Researcher: The target is the DUF6314 domain-containing protein from Simkania: MKQQELAGQWTLSRKVFDRERKLVGGMWGTVMFEEIDENQLLYQETVWNISGESTRFLARQTYLYLFNEEGIEIHRHGKKQDVPFLTLPYGKKVVDGHYSCKPDLYALRWVWVNAHLFYTRFSVKGIRKDHTLETLFRR

The starting minibinder is: QFENNEERVRKLIKRFLKVYKNSGLTLDDAIALIKALSKTTKLSKNKVFIILFEFLKDYGIEIFI

Here is the predicted structure of the unmutated complex.
Amino acid sequence: MKQQELAGQWTLSRKVFDRERKLVGGMWGTVMFEEIDENQLLYQETVWNISGESTRFLARQTYLYLFNEEGIEIHRHGKKQDVPFLTLPYGKKVVDGHYSCKPDLYALRWVWVNAHLFYTRFSVKGIRKDHTLETLFRR
Amino acid sequence: QFENNEERVRKLIKRFLKVYKNSGLTLDDAIALIKALSKTTKLSKNKVFIILFEFLKDYGIEIFI
């Protein structure tokens, strides 16, 4: 996966699952991977409910993608942090990871299919959180 | 019949969100509310999900994931 293969706009569809792994609802949105530096993309998602009828967004998420010699570091909140949320080695299409932000524990899966399709699974468990998000990205 | 249940869901959501107007919700708070309202009103979780998120959008309440 190369920086140019991610750069630009994607559509997303997301399934929301509760603590019992039951589907609760769905979301629709867009993602922009904006080039902000030679080796950096800013991931910016804007999500609506399944209807997608409003210009107002429902939730926003940002990540920073840093492209270095060994792979891609993904950081939360659109800025570099002490520990990356996930690291994607070059040449790997399926990556599983874990991230701890006490009291929350995250289980992460990234699946690269091609330049037009990738998938993520995001699970969090903590004192006040216990849900799973499955997101499909297309263009 | 579903029209009456939908009106009931909207009234309950409106009343509940007065508490959260300026504090926001976690996604898990929203999930719990959706499940409770779906059980109480017999509307599907997806229908309640759509209605709740219309209110959150209209009230300017963001969800923390």

Modeller: All structures and binding outcomes here are computed predictions, not measurements.

Researcher: How would you describe the impact of L27->K on binding?

Modeller: Negative, by prediction, so the starting design remains the incumbent. Binder L27, on helix 2, rests against target V16 and H131. Lysine leaves no reliable binding pose, probably because burying its charge there is costly.

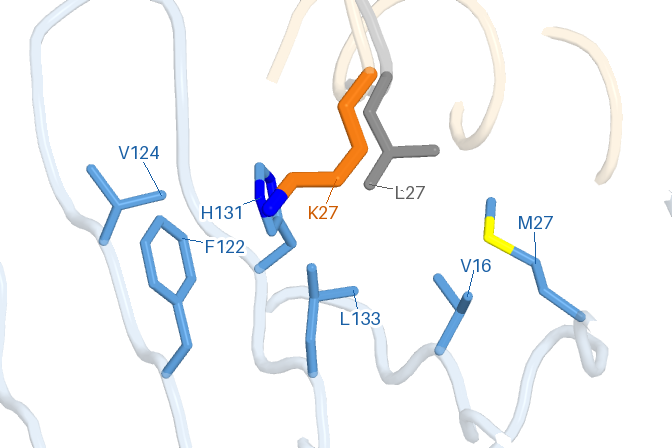
L27->K overlaid on the earlier pose, with the old side chain gray, the new one orange and target residues, including V16 and H131, blue. The close-ups each come from a single predicted structure, whose polar contacts are dashed; the description keeps to bonds found in a majority of the models.

Researcher: Is D28->W + K35->Y predicted to improve on the incumbent?

Modeller: No, a step backward. On helix 2, binder D28 lies against target R128 through H131, hydrogen-bonding to H131 and the D130 backbone, while binder K35 forms a salt bridge with target D18. Aromatics may disrupt either polar attachment, but the variant's placement is uncertain.

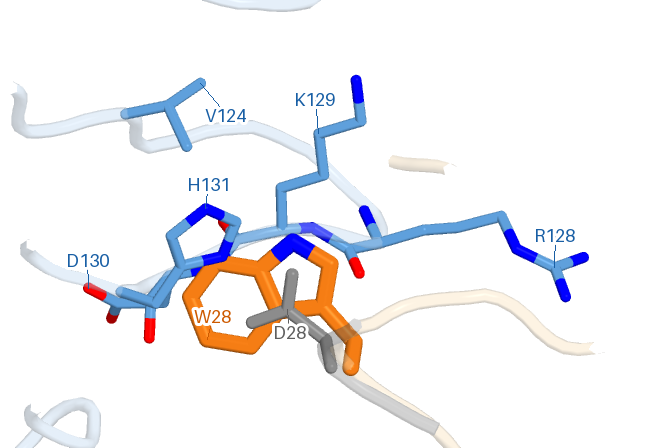
D28->W overlaid on the earlier pose, beside target R128 through H131.

Researcher: D28->E would impair recognition of the target. True?

Modeller: True, as modelled. Glutamate keeps the charge, yet no convincing pose emerges. Its extra carbon may push the carboxylate beyond the spot where aspartate makes its hydrogen bonds.

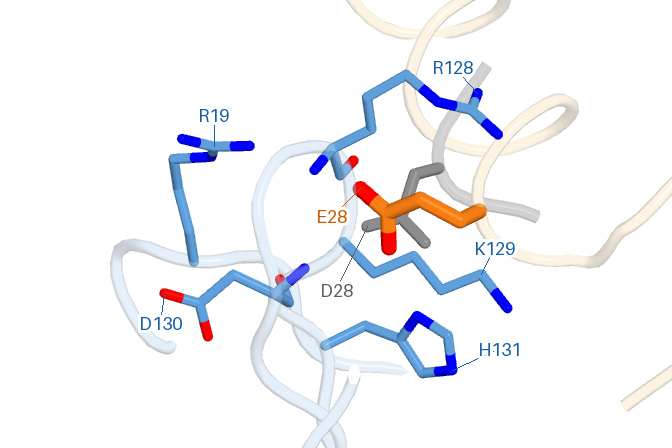
D28->E beside target K129, D130 and H131.

Researcher: Is it correct that D28->R outperforms the incumbent?

Modeller: Incorrect; it is predicted to underperform, with no dependable pose. A long, positive side chain near target R128 and K129 presumably suits this site poorly in both size and charge.

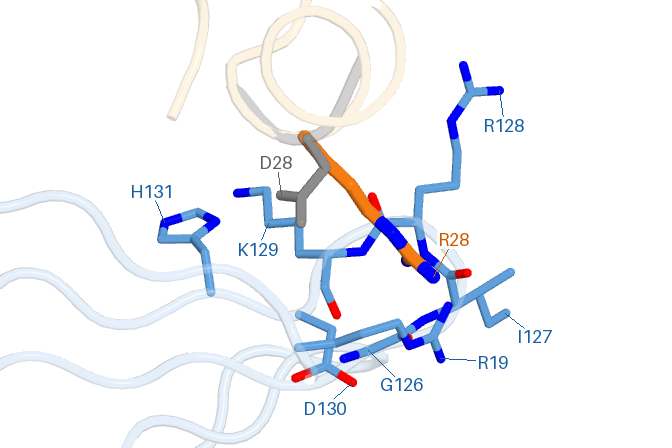
D28->R overlaid on the earlier pose, near target R19, R128 and K129.

Researcher: Say whether F49->W raises binding.

Modeller: It does in the prediction, and this variant becomes the incumbent. Binder F49, on helix 3, covers target V24, G25, G26 and M27. Tryptophan keeps those contacts, reaches target V16 and hydrogen-bonds to the G26 backbone. Glycines leave a strand's backbone exposed, which plausibly suits a broad ring carrying an NH donor. Elsewhere, binder I63 gains a backbone hydrogen bond with target L58, while binder F53 leaves target M27.

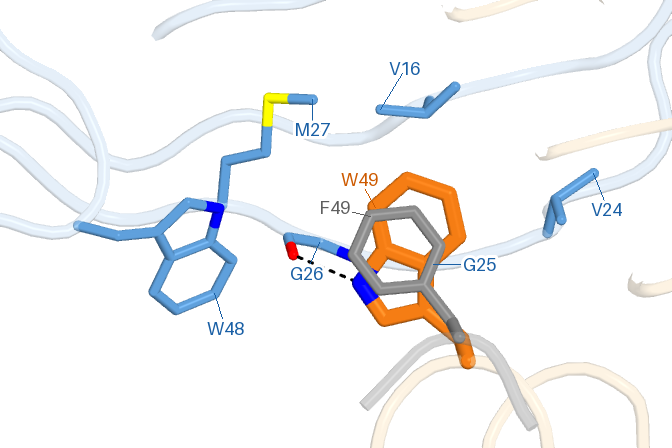
F49->W beside target V16 and V24 through M27.

Researcher: Rank D28->T + K45->R against the incumbent: which binds more strongly?

Modeller: The incumbent, as computed. Binder K45, on helix 3, forms a salt bridge with target D18 and touches target V24. Arginine keeps that positive charge, whereas threonine removes the carboxylate facing target H131. That loss is a plausible cause, though the variant has no trustworthy pose and neither change is isolated.

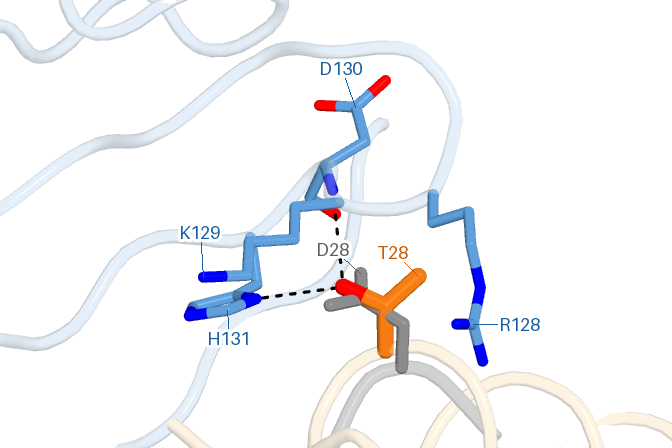
D28->T beside target R128 through H131.

Researcher: What impact does D28->K + E62->Q have?

Modeller: A strongly negative one is predicted. Binder E62, on strand 2, contacts target F57 and forms a salt bridge with target R60. Neutralizing it while reversing the charge at binder position 28 could weaken separate attachments at once; no clear pose remains.

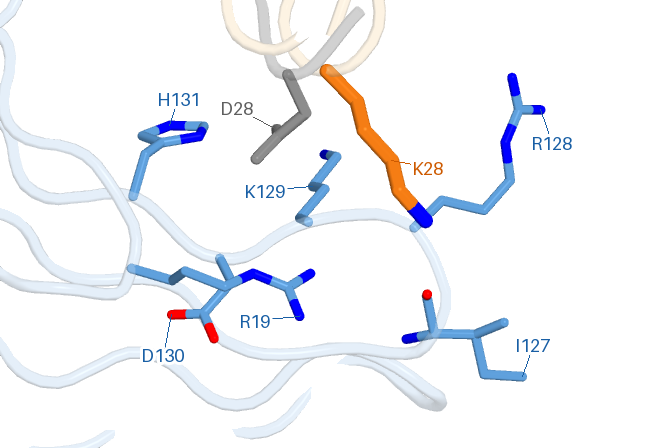
D28->K overlaid on the earlier pose, near target R128, K129 and H131.

Researcher: Is D28->G + K45->L an improvement on the incumbent?

Modeller: No, a predicted step backward, with its placement unresolved. Glycine has no side chain to hydrogen-bond with target D130 and H131, and leucine has no charge to pair with target D18. Either loss could matter.

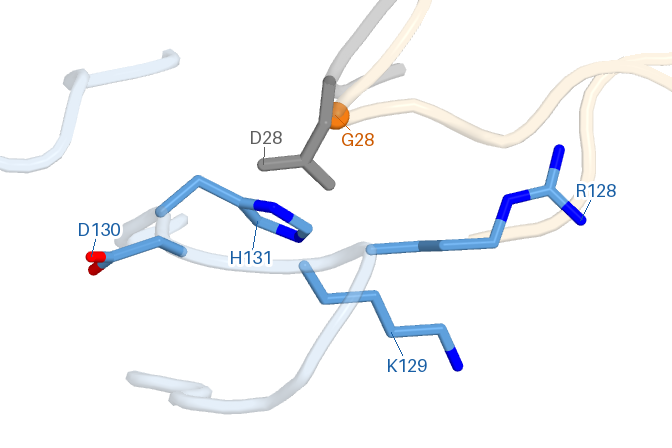
D28->G beside target R128 through H131.

Researcher: I31->F + N46->T would impair recognition. True?

Modeller: True, and severely in the prediction. Binder I31, on helix 2, nestles against target V16 and V24, while binder N46, on helix 3, only grazes target V24 and G25. Phenylalanine may be too bulky beside those valines, but there is no reliable pose to confirm it, and threonine may contribute.

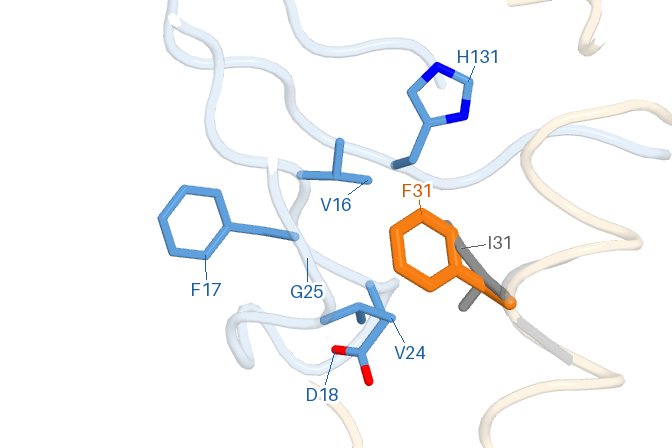
I31->F overlaid on the earlier pose, near target V16, V24 and H131.

Researcher: Is it correct that K57->F + E62->W outperforms the incumbent?

Modeller: Incorrect; its computed binding is far weaker, and its position uncertain. Binder K57, on helix 3, only brushes target R56 and L58. Removing binder E62's salt bridge to target R60 may cost more, though either new ring could also fit badly.

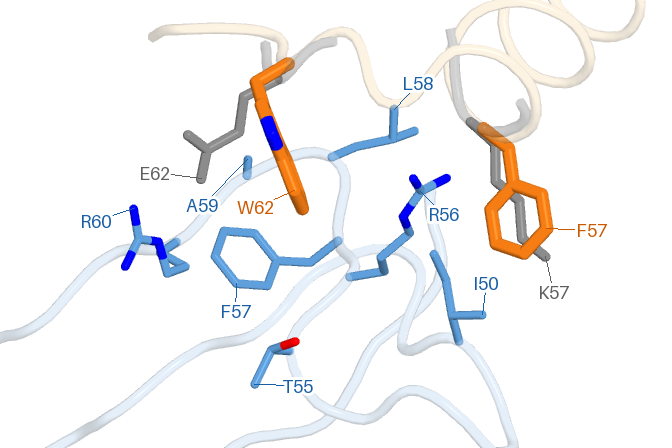
K57->F + E62->W overlaid on the earlier pose, along target R56 through R60.

Researcher: Say whether I34->V + K45->D raises binding.

Modeller: It doesn't; predicted binding falls sharply. Binder I34, on helix 2, touches target V24, and valine shortens that reach. Aspartate at binder position 45 would face target D18 with a like charge, probably turning attraction into repulsion. No credible pose separates these effects.

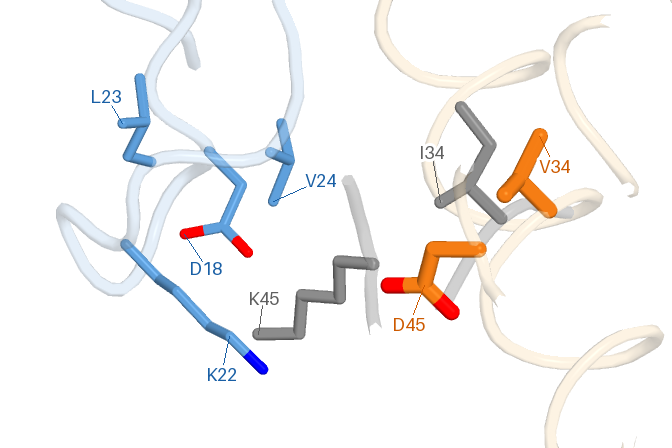
I34->V + K45->D beside target D18, K22 and V24.

Researcher: Which binds more strongly, I34->F + F53->W or the incumbent?

Modeller: The incumbent, by a wide predicted margin. Binder I34 meets target V24, and binder F53, on helix 3, now meets target L58. Enlarging both may crowd the interface, and the variant cannot be placed reliably.

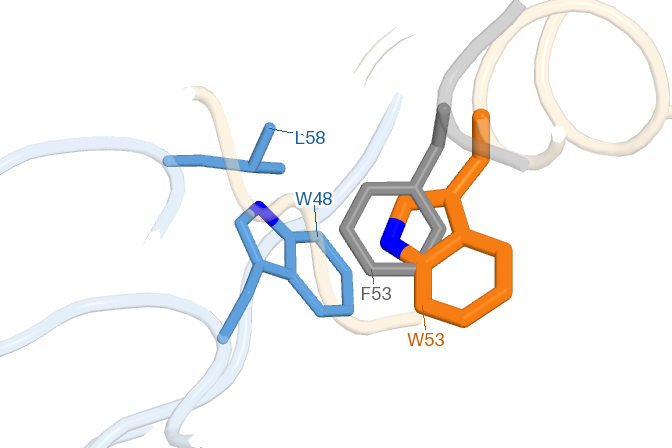
F53->W overlaid on the earlier pose, near target W48 and L58.

Researcher: How would you describe the impact of N46->V?

Modeller: Positive, by prediction, so it joins W49 in the incumbent. Where asparagine skims target V24 and G25, valine sits against target L23, a natural partner for a small hydrophobic group. Binder I31 also reaches target H131, and binder W49 and the binder's I50 backbone gain hydrogen bonds to target N49.

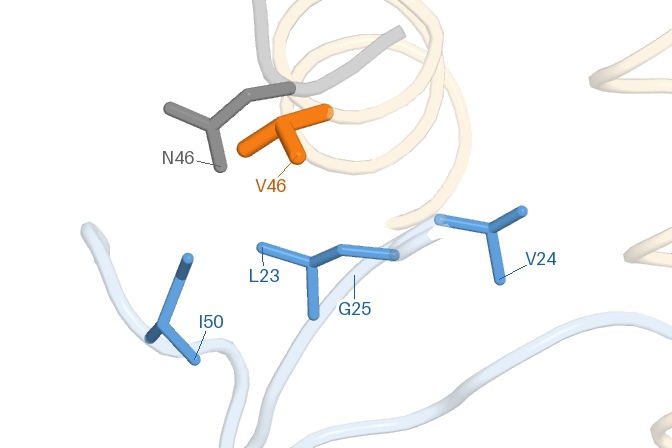
N46->V beside target L23, V24 and G25.

Researcher: Is A36->Y predicted to improve on the incumbent?

Modeller: Yes, an improvement, and it is kept. Neither alanine nor tyrosine at this helix 2 position touches the target consistently. Binder K57 gains a hydrogen bond to target S54, but the contacts don't clearly explain the result.

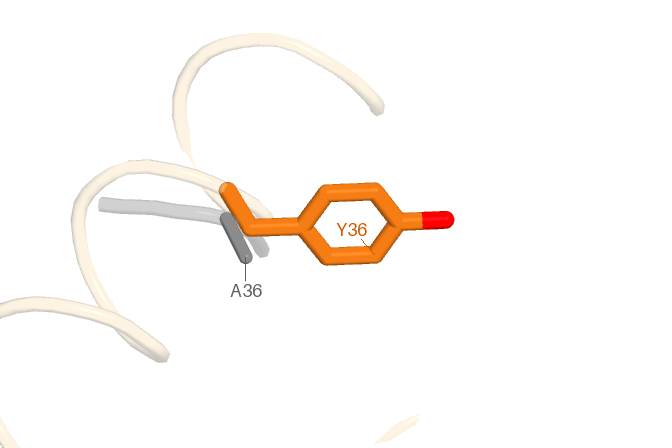
A36->Y, with no target residue close enough to draw.

Researcher: K35->R + K45->M would impair recognition. True?

Modeller: Not true; modelled recognition improves, and both changes carry forward. Binder R35 keeps lysine's salt bridge to target D18 and adds one to target E20, despite the positive target R19 nearby. Binder M45 gives up the bridge to target D18 but lies against target K22 as well as V24. Arginine may satisfy the acids while methionine supplies nonpolar contact, though their shares are unknown. Binder I31 and I34 regain target V16 and V24, respectively, while binder I50 and K57 lose their hydrogen bonds.

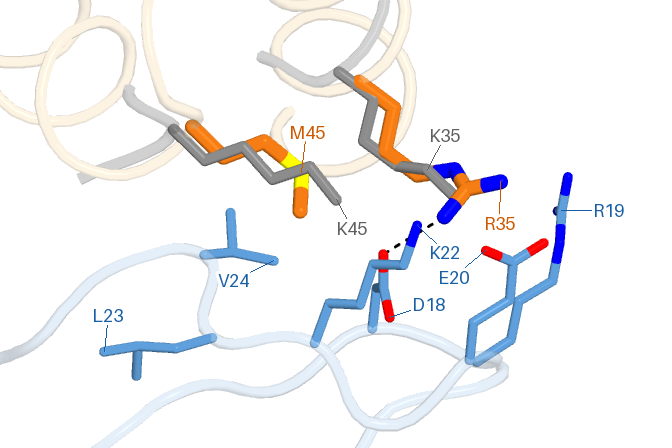
K35->R + K45->M beside target D18, R19, E20, K22 and V24.

Researcher: Is it correct that F53->A + I63->L outperforms the incumbent?

Modeller: Correct, as predicted, and it takes over. Alanine retains phenylalanine's contact with target N49 but releases target L58. On binder strand 2, where I63 has only glancing contact with target L58 and A59, leucine settles against L58 and pairs with it through a backbone hydrogen bond. Removing the ring may make room for this. Binder V46 also gains a backbone hydrogen bond with target V24, and binder E62 meets target F57, while binder W49 loses its bond to target N49.

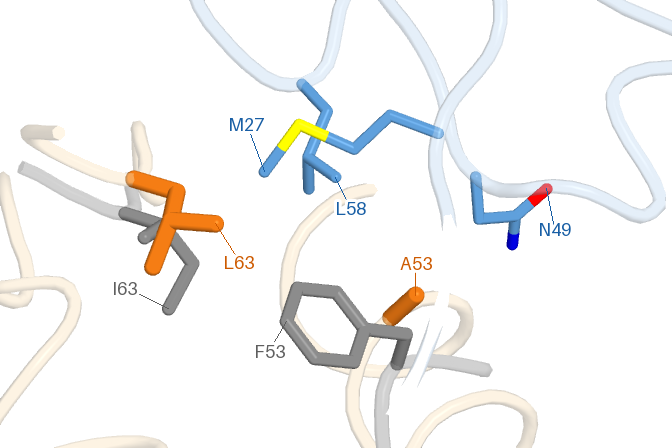
F53->A + I63->L beside target M27, N49 and L58.

Researcher: Say whether V46->N + I65->H raises binding.

Modeller: It doesn't; expected binding drops greatly, leaving no well-defined pose. Asparagine undoes the favorable valine beside target L23. Histidine makes the binder's terminal loop more polar where I65 touches target M27, A59 and Q61. Both may sacrifice hydrophobic contact.

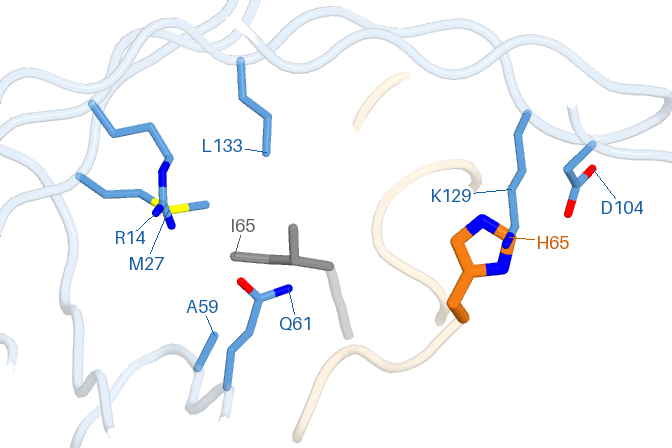
I65->H overlaid on the earlier pose, near target M27, A59 and Q61.

Researcher: Rank K57->S + L63->F against the incumbent.

Modeller: The incumbent is predicted to bind far more strongly. Binder K57 has only marginal contact with target W48, S54 and R56, so suspicion falls on binder position 63, where a rigid ring might disturb backbone pairing with target L58. Without a dependable pose, that remains an inference.

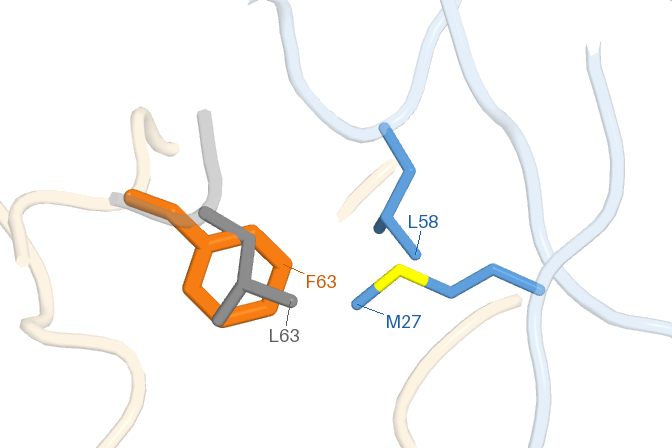
L63->F overlaid on the earlier pose, near target M27 and L58.

Researcher: What is the impact of I50->N + K57->Y?

Modeller: Positive, as computed, and both are kept. On helix 3, binder I50 has no lasting target contact, whereas asparagine hydrogen-bonds to target N49 and touches target S51, suitably polar partners. Tyrosine replaces lysine's light touch with a broad side chain against target R56 and F57. Either could drive the gain. Binder R35, W49 and E54 also pick up target R19, L58 and R56, respectively.

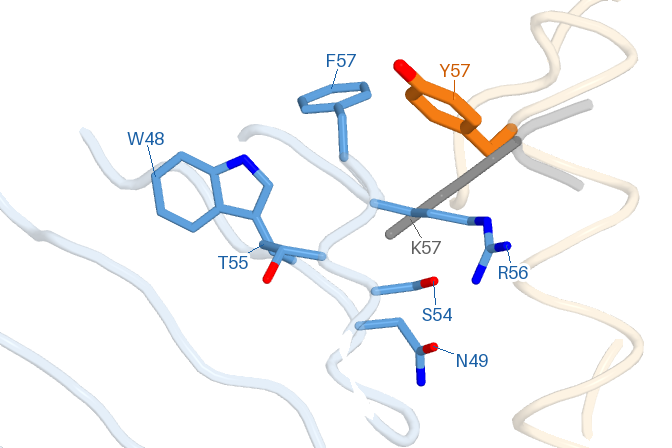
K57->Y beside target W48, S54, R56 and F57.

Researcher: Which design is best overall?

Modeller: This one, predicted to bind far better than the start. It carries K35->R + A36->Y + K45->M + N46->V + F49->W + I50->N + F53->A + K57->Y + I63->L, giving: QFENNEERVRKLIKRFLKVYKNSGLTLDDAIALIRYLSKTTKLSMVKVWNILAEFLYDYGIELFI

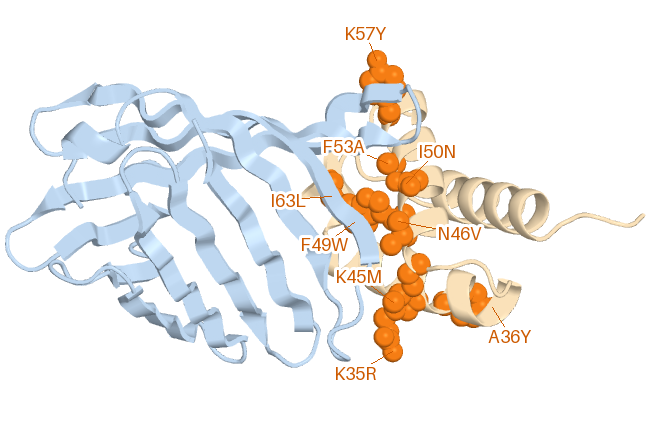
The final complex, with the target pale blue, the binder pale orange and side chains that differ from the start as orange spheres.

Researcher: What does this target want from a binder?

Modeller: The predictions favor hydrophobic cover over target V16 and L23 through M27, supplied by binder L27, I31, I34, M45, V46 and W49, whose ring can also hydrogen-bond to exposed backbone. Around that patch, they favor a short acid at binder position 28 for target D130 and H131, arginine at binder 35 for target D18 and E20, and a polar amide at binder 50 for target N49. Along target R56 through Q61, they favor the binder's aromatic Y57, acidic E62 and aliphatic L63 and I65, with a small A53 accompanying L63. Binder Y36 is favored for unclear reasons.

They argue against a positive charge at binder position 27 and against replacing binder D28, even with glutamate. Less certainly, because these changes come in pairs, they disfavor aromatic rings at binder positions 31, 34, 62 and 63, an acid at 45 and histidine at 65.